A binder aimed at a largely helical surface, where nonpolar side chains lie among serines and charged groups, has a chemical balance to strike. It must shield the greasy parts from water without leaving polar groups buried and unpaired. The target here is a bacterial SnoaL-like domain-containing protein, and the binder is a helical miniprotein of 71 residues. All structures and binding effects described are predicted by computation, and none has been measured at the bench.

Target sequence: MTSHAVIQRWHEIVAAKDPSKLHDWLAEDCCFWSPVIHTPQQGRAITMFYLSAAFGVLGPKLRYVREWVGPSDAVLEFETQVDDVIVNGVDMIHWNEAGLVTEFKVMIRPLKAIGVVQEKMATMLAQSRELSGVG

Starting binder: DFERRIRFLRYFVYIAAAELPKDPNAKKVVKEASAMLDEAEETGDEKILEKARNKLRTESPAIRKLAKALQ

Backbone model:
Amino acid sequence: MTSHAVIQRWHEIVAAKDPSKLHDWLAEDCCFWSPVIHTPQQGRAITMFYLSAAFGVLGPKLRYVREWVGPSDAVLEFETQVDDVIVNGVDMIHWNEAGLVTEFKVMIRPLKAIGVVQEKMATMLAQSRELSGVG
Amino acid sequence: DFERRIRFLRYFVYIAAAELPKDPNAKKVVKEASAMLDEAEETGDEKILEKARNKLRTESPAIRKLAKALQ
């Protein structure tokens, strides 16, 4: 798969607002770097979870404004609005020779945007804890 | 809050379906929970939503293991 095909598929997944297509786009050993949580998240399932939650938090007004695509890496700059806060950030993506994504890192500005994203993501993650239940 | 809880459970159901495609019990639980989420969203019935959550939490060891891994 060409480098542009990897990124074209990402844009198709985002446009469809359908996280069901993430499984076949991500490598089993992919790693996710959140813009708010220090520790990287290792594995396809947890990466899918974070990206799905990000679709919900960022997705309604999300648009890509610029992109740089290399042989095995890309940086996609986006803008969106969450509540009344403008969010500007980048998706930094790396894929393997099979064209499967192994690294997905999100960085966001300004500080106020990080704060509102952190709050909304924390609410989603708390529900995951409740589902797994210690009881 | 209701709409957010439905959205979370739909994401989780999607992930479970993708990660456990060949576990027959997990498939059954996912299908049933998905149908209950459709009904909860259509009716606004919080009791149906809670039943879907409890089904996902208790009726498949594989789904419970997946939920634990997503913490």

Each round makes one or two substitutions in the binder and is compared with the running best. The starting design cannot be placed reliably on the target, so its residues have no assignable contacts.

The first round pairs R5K with A18F in helix 1, exchanging one cation for another and a methyl group for an aromatic ring. Predicted binding is essentially unchanged. The variant's placement is also uncertain, and neither substitution is kept.

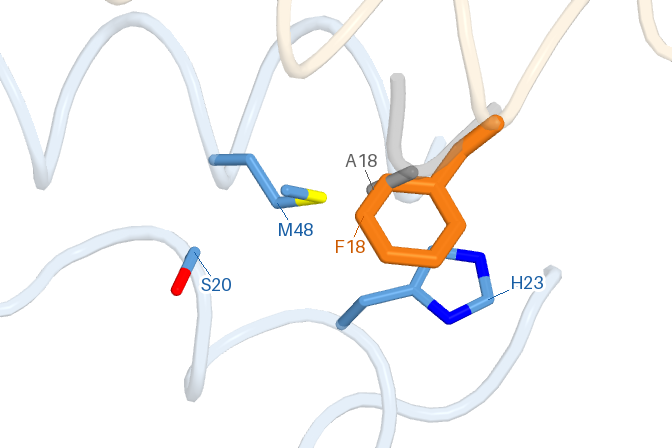
Binder substitution A18F with target S20, H23 and M48, showing the old side chain in gray, the new one in orange and target residues in blue. Only one of the repeated predictions is pictured each time, with dashes for its possible hydrogen bonds; only those that persist from model to model count as bonds in the text.

Round 2 makes L70Y, replacing an aliphatic side chain in helix 4 with a larger phenol. It comes out behind in the prediction. With no dependable pose, contacts cannot explain the loss, and L70 stays.

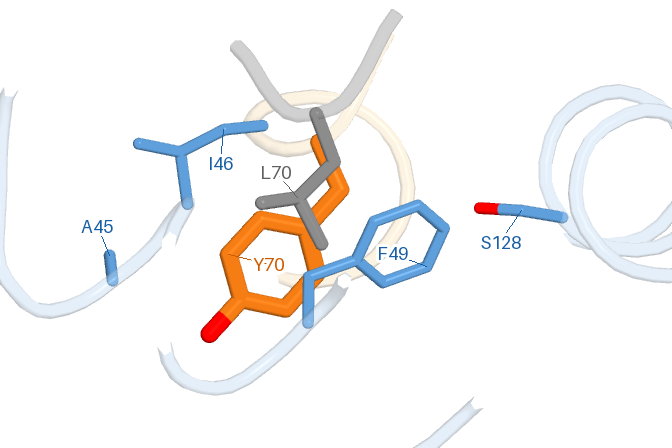
L70Y with target A45, I46, F49 and S128.

In round 3, Q71N shortens the amide side chain at the binder's C-terminus by one methylene. Predicted affinity holds about level, the complex remains ill-defined, and the substitution is set aside.

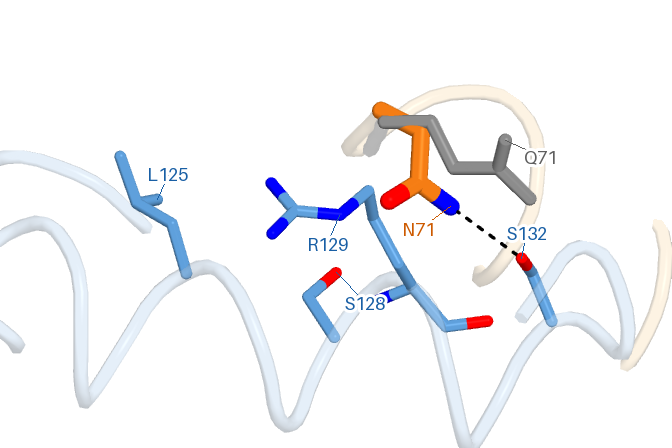
Q71N with target L125, S128, R129 and S132.

A69E, in round 4, places a negative charge on helix 4. This makes little difference to predicted binding or to the uncertainty of the pose, and it is not retained.

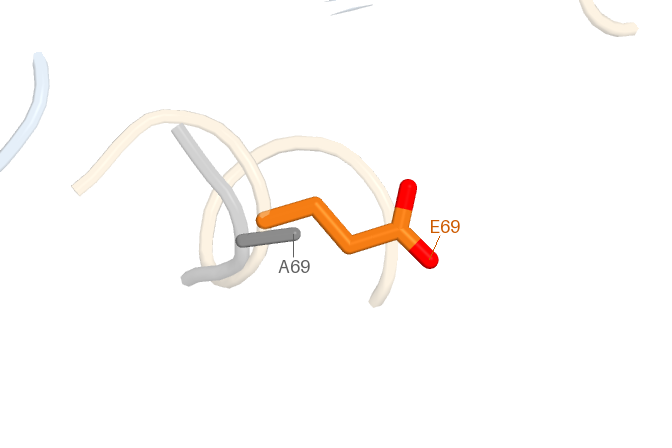
A69E, with no target residue close enough to be drawn.

Round 5 combines R5Y and I15R, removing a charge from one position of helix 1 and adding one at a nonpolar position. Predicted affinity falls. No interface is resolved that could assign the loss to either, and both are dropped.

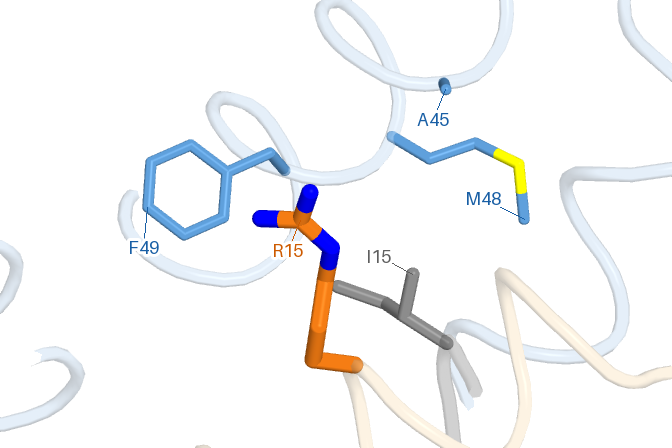
I15R with target A45, M48 and F49.

Round 6 tests A18H, which brings an imidazole ring to helix 1. Predicted binding is about the same, and the binder still has no settled position. The alanine remains.

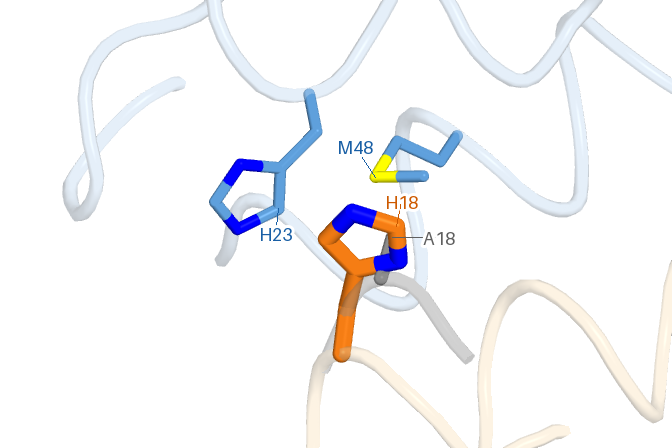
A18H with target H23 and M48.

In round 7, F12Y adds a hydroxyl to an aromatic ring and E19R reverses a charge, both in helix 1. The pair comes out behind in the prediction and is discarded. The pose is too uncertain to suggest a cause.

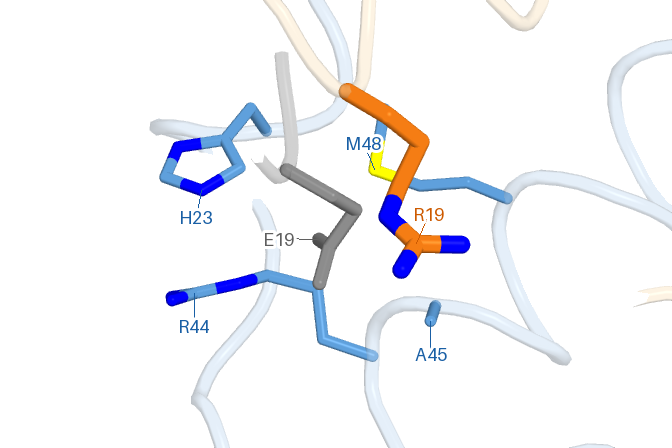
E19R with target H23, R44, A45 and M48.

Round 8 joins Y14L in helix 1 to R53N in helix 3, making both side chains smaller. Predicted affinity hardly moves, no clear binding mode appears, and neither is adopted.

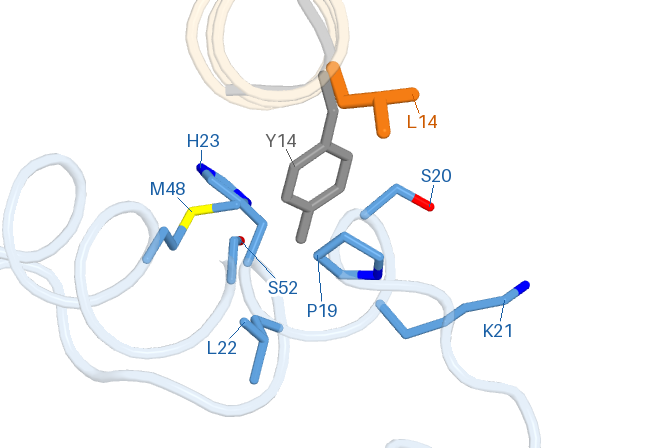
Y14L with target P19, S20, K21, L22, H23, M48 and S52.

F8L and A18N follow in round 9, trading a ring for an aliphatic group and a methyl for an amide in helix 1. Predicted binding is reduced, again without contacts to interpret. The starting design remains the running best.

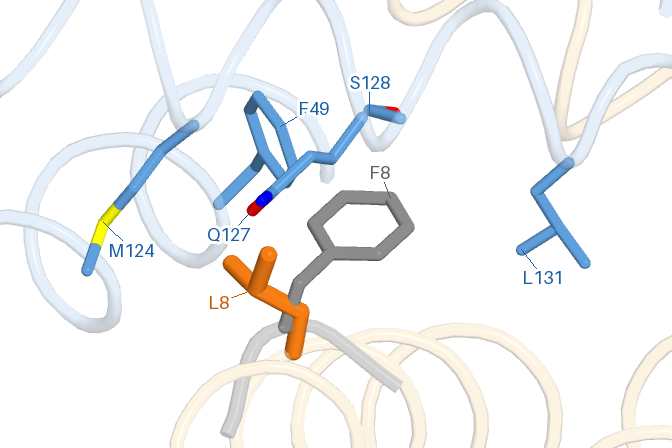
F8L with target F49, M124, Q127, S128 and L131.

Round 10 makes L56I in helix 3, moving the branch of a nonpolar side chain closer to the backbone. The prediction is roughly a tie, with the placement still unresolved, so leucine stays.

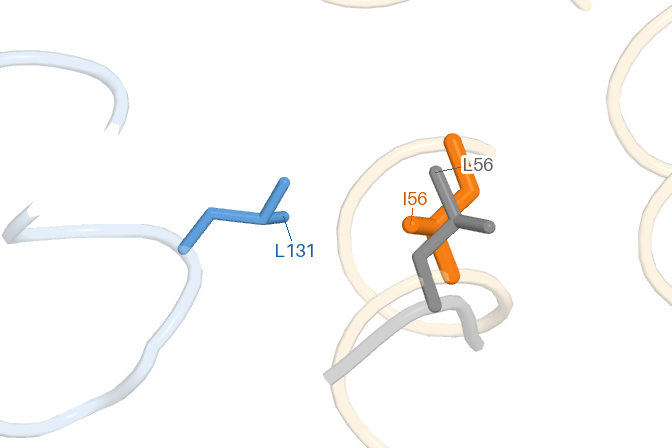
L56I with target L131.

Round 11 makes Y11I, replacing a helix 1 tyrosine, whose partners are undefined, with a smaller aliphatic residue. Predicted binding is improved, and the binder now adopts a credible pose. I11 rests against target F49 and S52. A compact nonpolar group plausibly fits here where the long phenol does not, letting the helix settle onto the surface. This design becomes the running best.

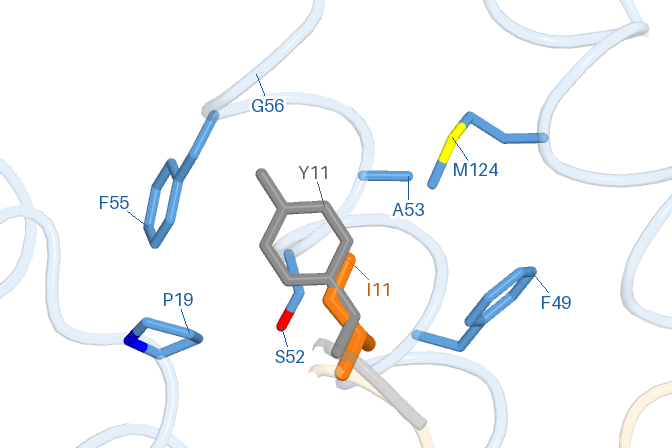
Y11I with target P19, F49, S52, A53, F55, G56 and M124.

Round 12 combines R53F in helix 3 with A69S in helix 4. R53 hydrogen-bonds to the backbone of target E130, while A69 only grazes target I46. Predicted affinity rises, and both substitutions are carried forward. F53 lies against target E130 and L131, and S69 stays as marginal as the alanine. Elsewhere, binder R5 gains a salt bridge to E130, and binder Q71 loses its packing against target S132. Covering L131 with a ring may be worth more than an exposed hydrogen bond, although the two substitutions are not tested separately.

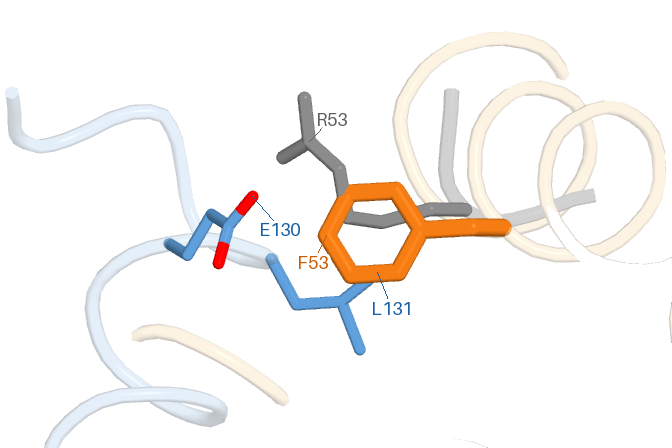
R53F with target E130 and L131.

In round 13, I11S puts a small polar residue in place of the isoleucine, which in the running best leans on target S52. The variant comes out behind in the prediction. Serine scarcely reaches S52, and a new contact between binder Y14 and target S20 does not compensate. Taken with round 11, this suggests that the position needs moderate nonpolar bulk, and I11 is retained.

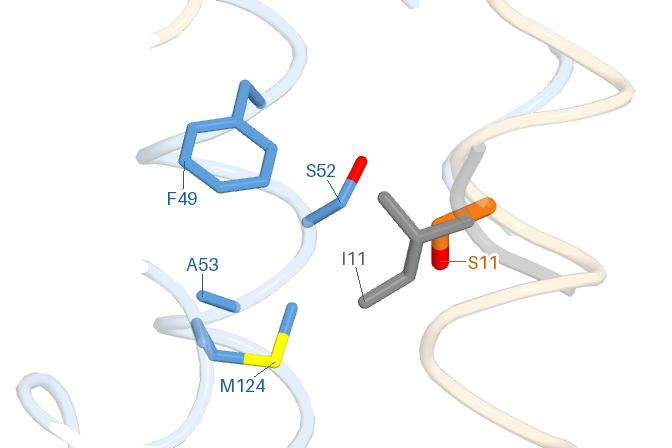
I11S with target F49, S52, A53 and M124.

Round 14 pairs F8A with A67L. F8 nestles among target F49, M124, Q127, S128 and L131, while A67, in helix 4, touches L131 and S132 and makes a backbone hydrogen bond to S128. Predicted binding is reduced, and the pair is rejected. A8 reaches only M124 and Q127, and L67 keeps the packing but loses the hydrogen bond. Binder L70 also parts from F49, the R5 salt bridge breaks, and binder R4 comes near the like charge of target K120. New contacts from binder L9 and Q71 do not offset this. Removing the ring probably leaves a hydrophobic gap, but the leucine may share the blame.

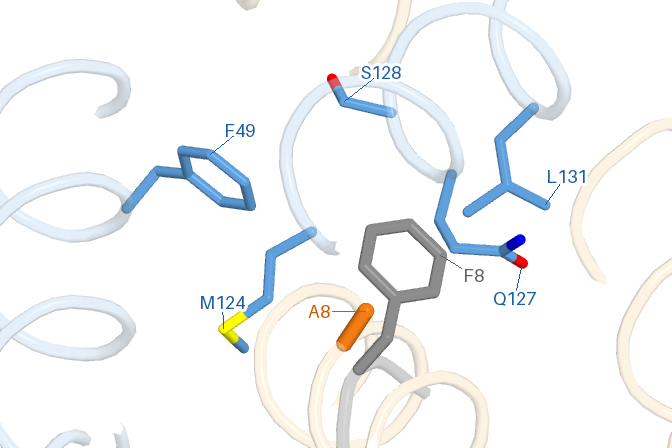
F8A with target F49, M124, Q127, S128 and L131.

Round 15 brings together Y14D and Q71N. Y14 touches target P19, and Q71 lies along target R129 while hydrogen-bonding to S132. Predicted affinity rises sharply, and the pair enters the running best. D14 sits against target S20. N71 keeps the glutamine's interactions and adds hydrogen bonds to the side chain of S128 and the backbone of S128 and R129, though the R5 salt bridge is lost. The shorter amide seems well placed to fasten the binder's end to this helix. Yet Q71N alone made little difference in round 3, so its value may depend on an established pose, or the gain may owe much to D14.

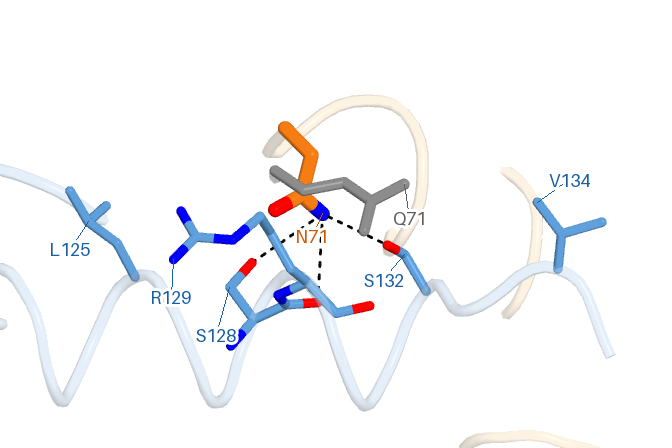
Q71N with target L125, S128, R129, S132 and V134.

Round 16 tries R5F with A67V. At this stage R5 just brushes target Q127, and A67 sits against target L131 and S132. The design comes out far behind in the prediction and is dropped. F5 contacts Q127 and V67 keeps the alanine's partners, but helix 1 appears to shift. Binder F8 loses target F49 and M124, and binder I15 loses target A45, while binder F12 picks up F49 and S128. Extra bulk at either substituted position could be unseating the helix, and valine is also a poor helix former.

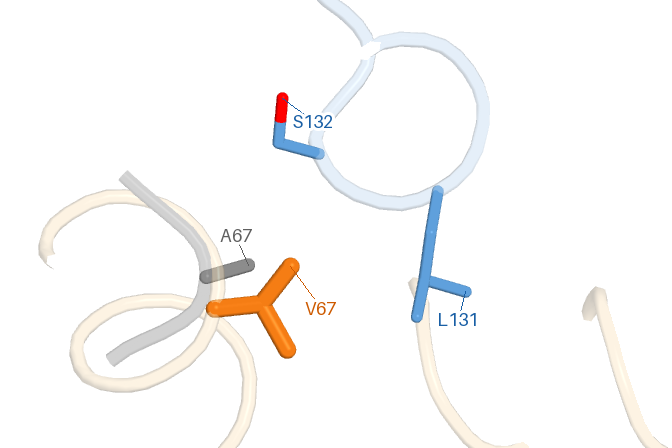
A67V with target L131 and S132.

In round 17, F53Y adds a hydroxyl to the ring that covers target E130 and L131. Predicted affinity falls. The tyrosine touches the same residues, so the contacts do not account for the difference. One possibility is that the hydroxyl sheds water without gaining a hydrogen bond. F53 stays.

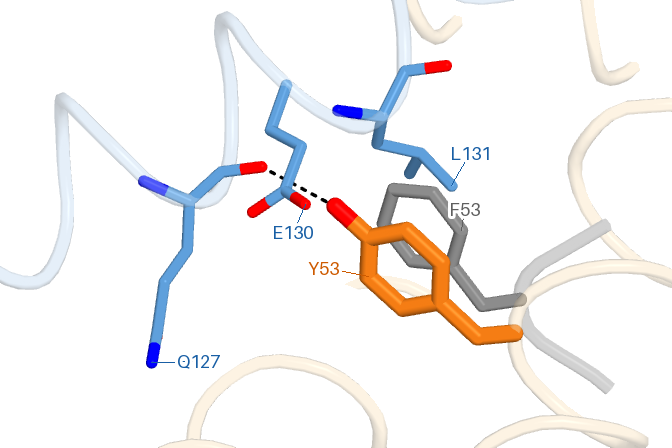
F53Y with target Q127, E130 and L131.

Round 18 makes R4V in helix 1, where the arginine has only glancing contact with target T123, M124 and Q127. Predicted binding is improved, and the valine joins the running best. V4 fits against T123 and Q127. Binder R5 now hydrogen-bonds to Q127 and regains its salt bridge to E130, while I11 reaches target A53. A short nonpolar group probably seats this end of the helix better than a long, flexible cation, which may also be disfavored by target K120.

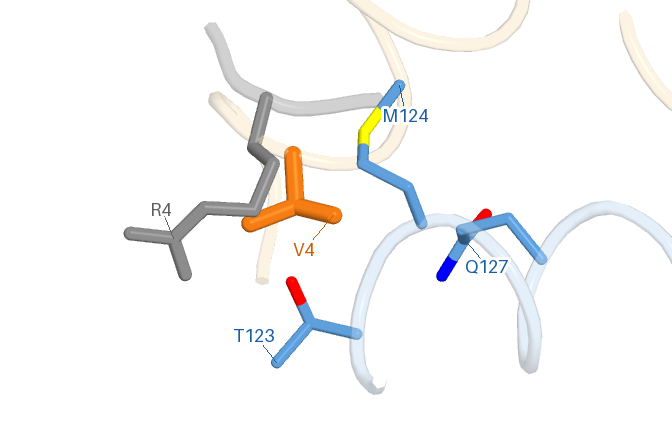
R4V with target T123, M124 and Q127.

Round 19 makes R57K in helix 3, where the arginine lies against target L131. Predicted binding is practically unchanged. K57 preserves that contact and adds hydrogen bonds to the backbone of target E130 and G133. Such bonds may merely replace bonds to water, and R57 is kept.

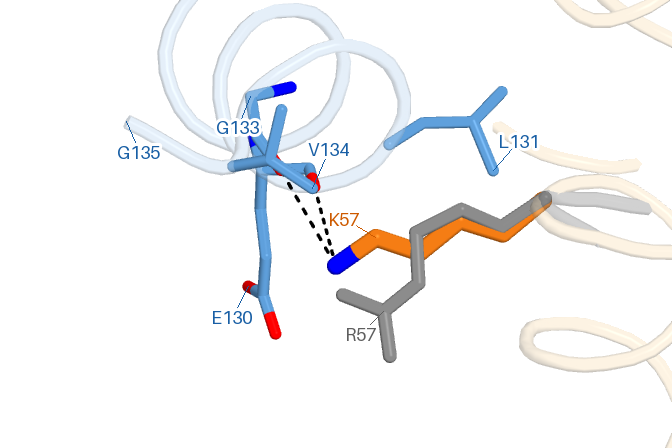
R57K with target E130, L131, G133, V134 and G135.

The best design overall is that of round 18, which carries R4V, Y11I, Y14D, R53F, A69S and Q71N. It comes out far ahead of the start in the prediction, and its interface is modelled with confidence.

Final binder: DFEVRIRFLRIFVDIAAAELPKDPNAKKVVKEASAMLDEAEETGDEKILEKAFNKLRTESPAIRKLAKSLN

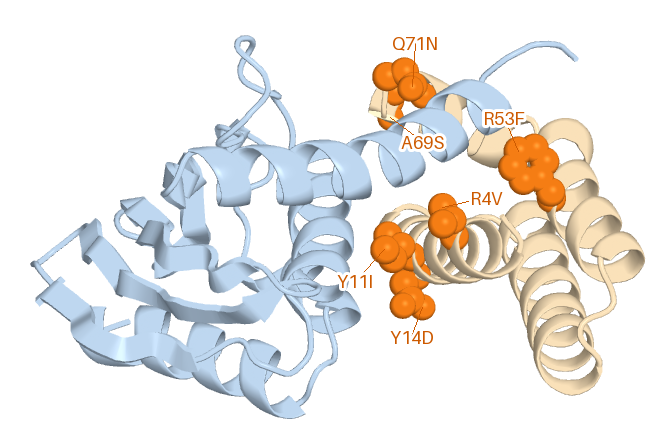
The whole final complex, with the target in pale blue, the binder in pale orange and side chains that differ from the start as orange spheres.

On this target, the predictions favor a nonpolar core built around target F49, M124 and L131. Binder helix 1 supplies most of it, with an aromatic F8 reaching all three, a medium-sized aliphatic I11 against F49, S52 and A53, and a compact V4 against T123 and Q127. Binder I15 and L70 cover target A45 and F49, while F12, F53, R57 and the small A67 surround L131. At position 57, lysine serves about as well as arginine.

Around that core, the modelled interface uses matched polar groups. Binder R5 pairs with target Q127 and E130, binder E19 with target H23 and R44, and the short amide of N71 with S128, R129 and S132. Binder D14 lies beside target S20. The evidence for these residues is less direct, since it comes from the modelled contacts and from paired substitutions.

The predictions disfavor tyrosine or serine at binder position 11, a long cation at 4, and tyrosine in place of F53 or L70. Shrinking F8, enlarging A67, putting a ring at position 5, and placing arginine at 15 or 19 also warrant caution, although each is seen only alongside a second substitution.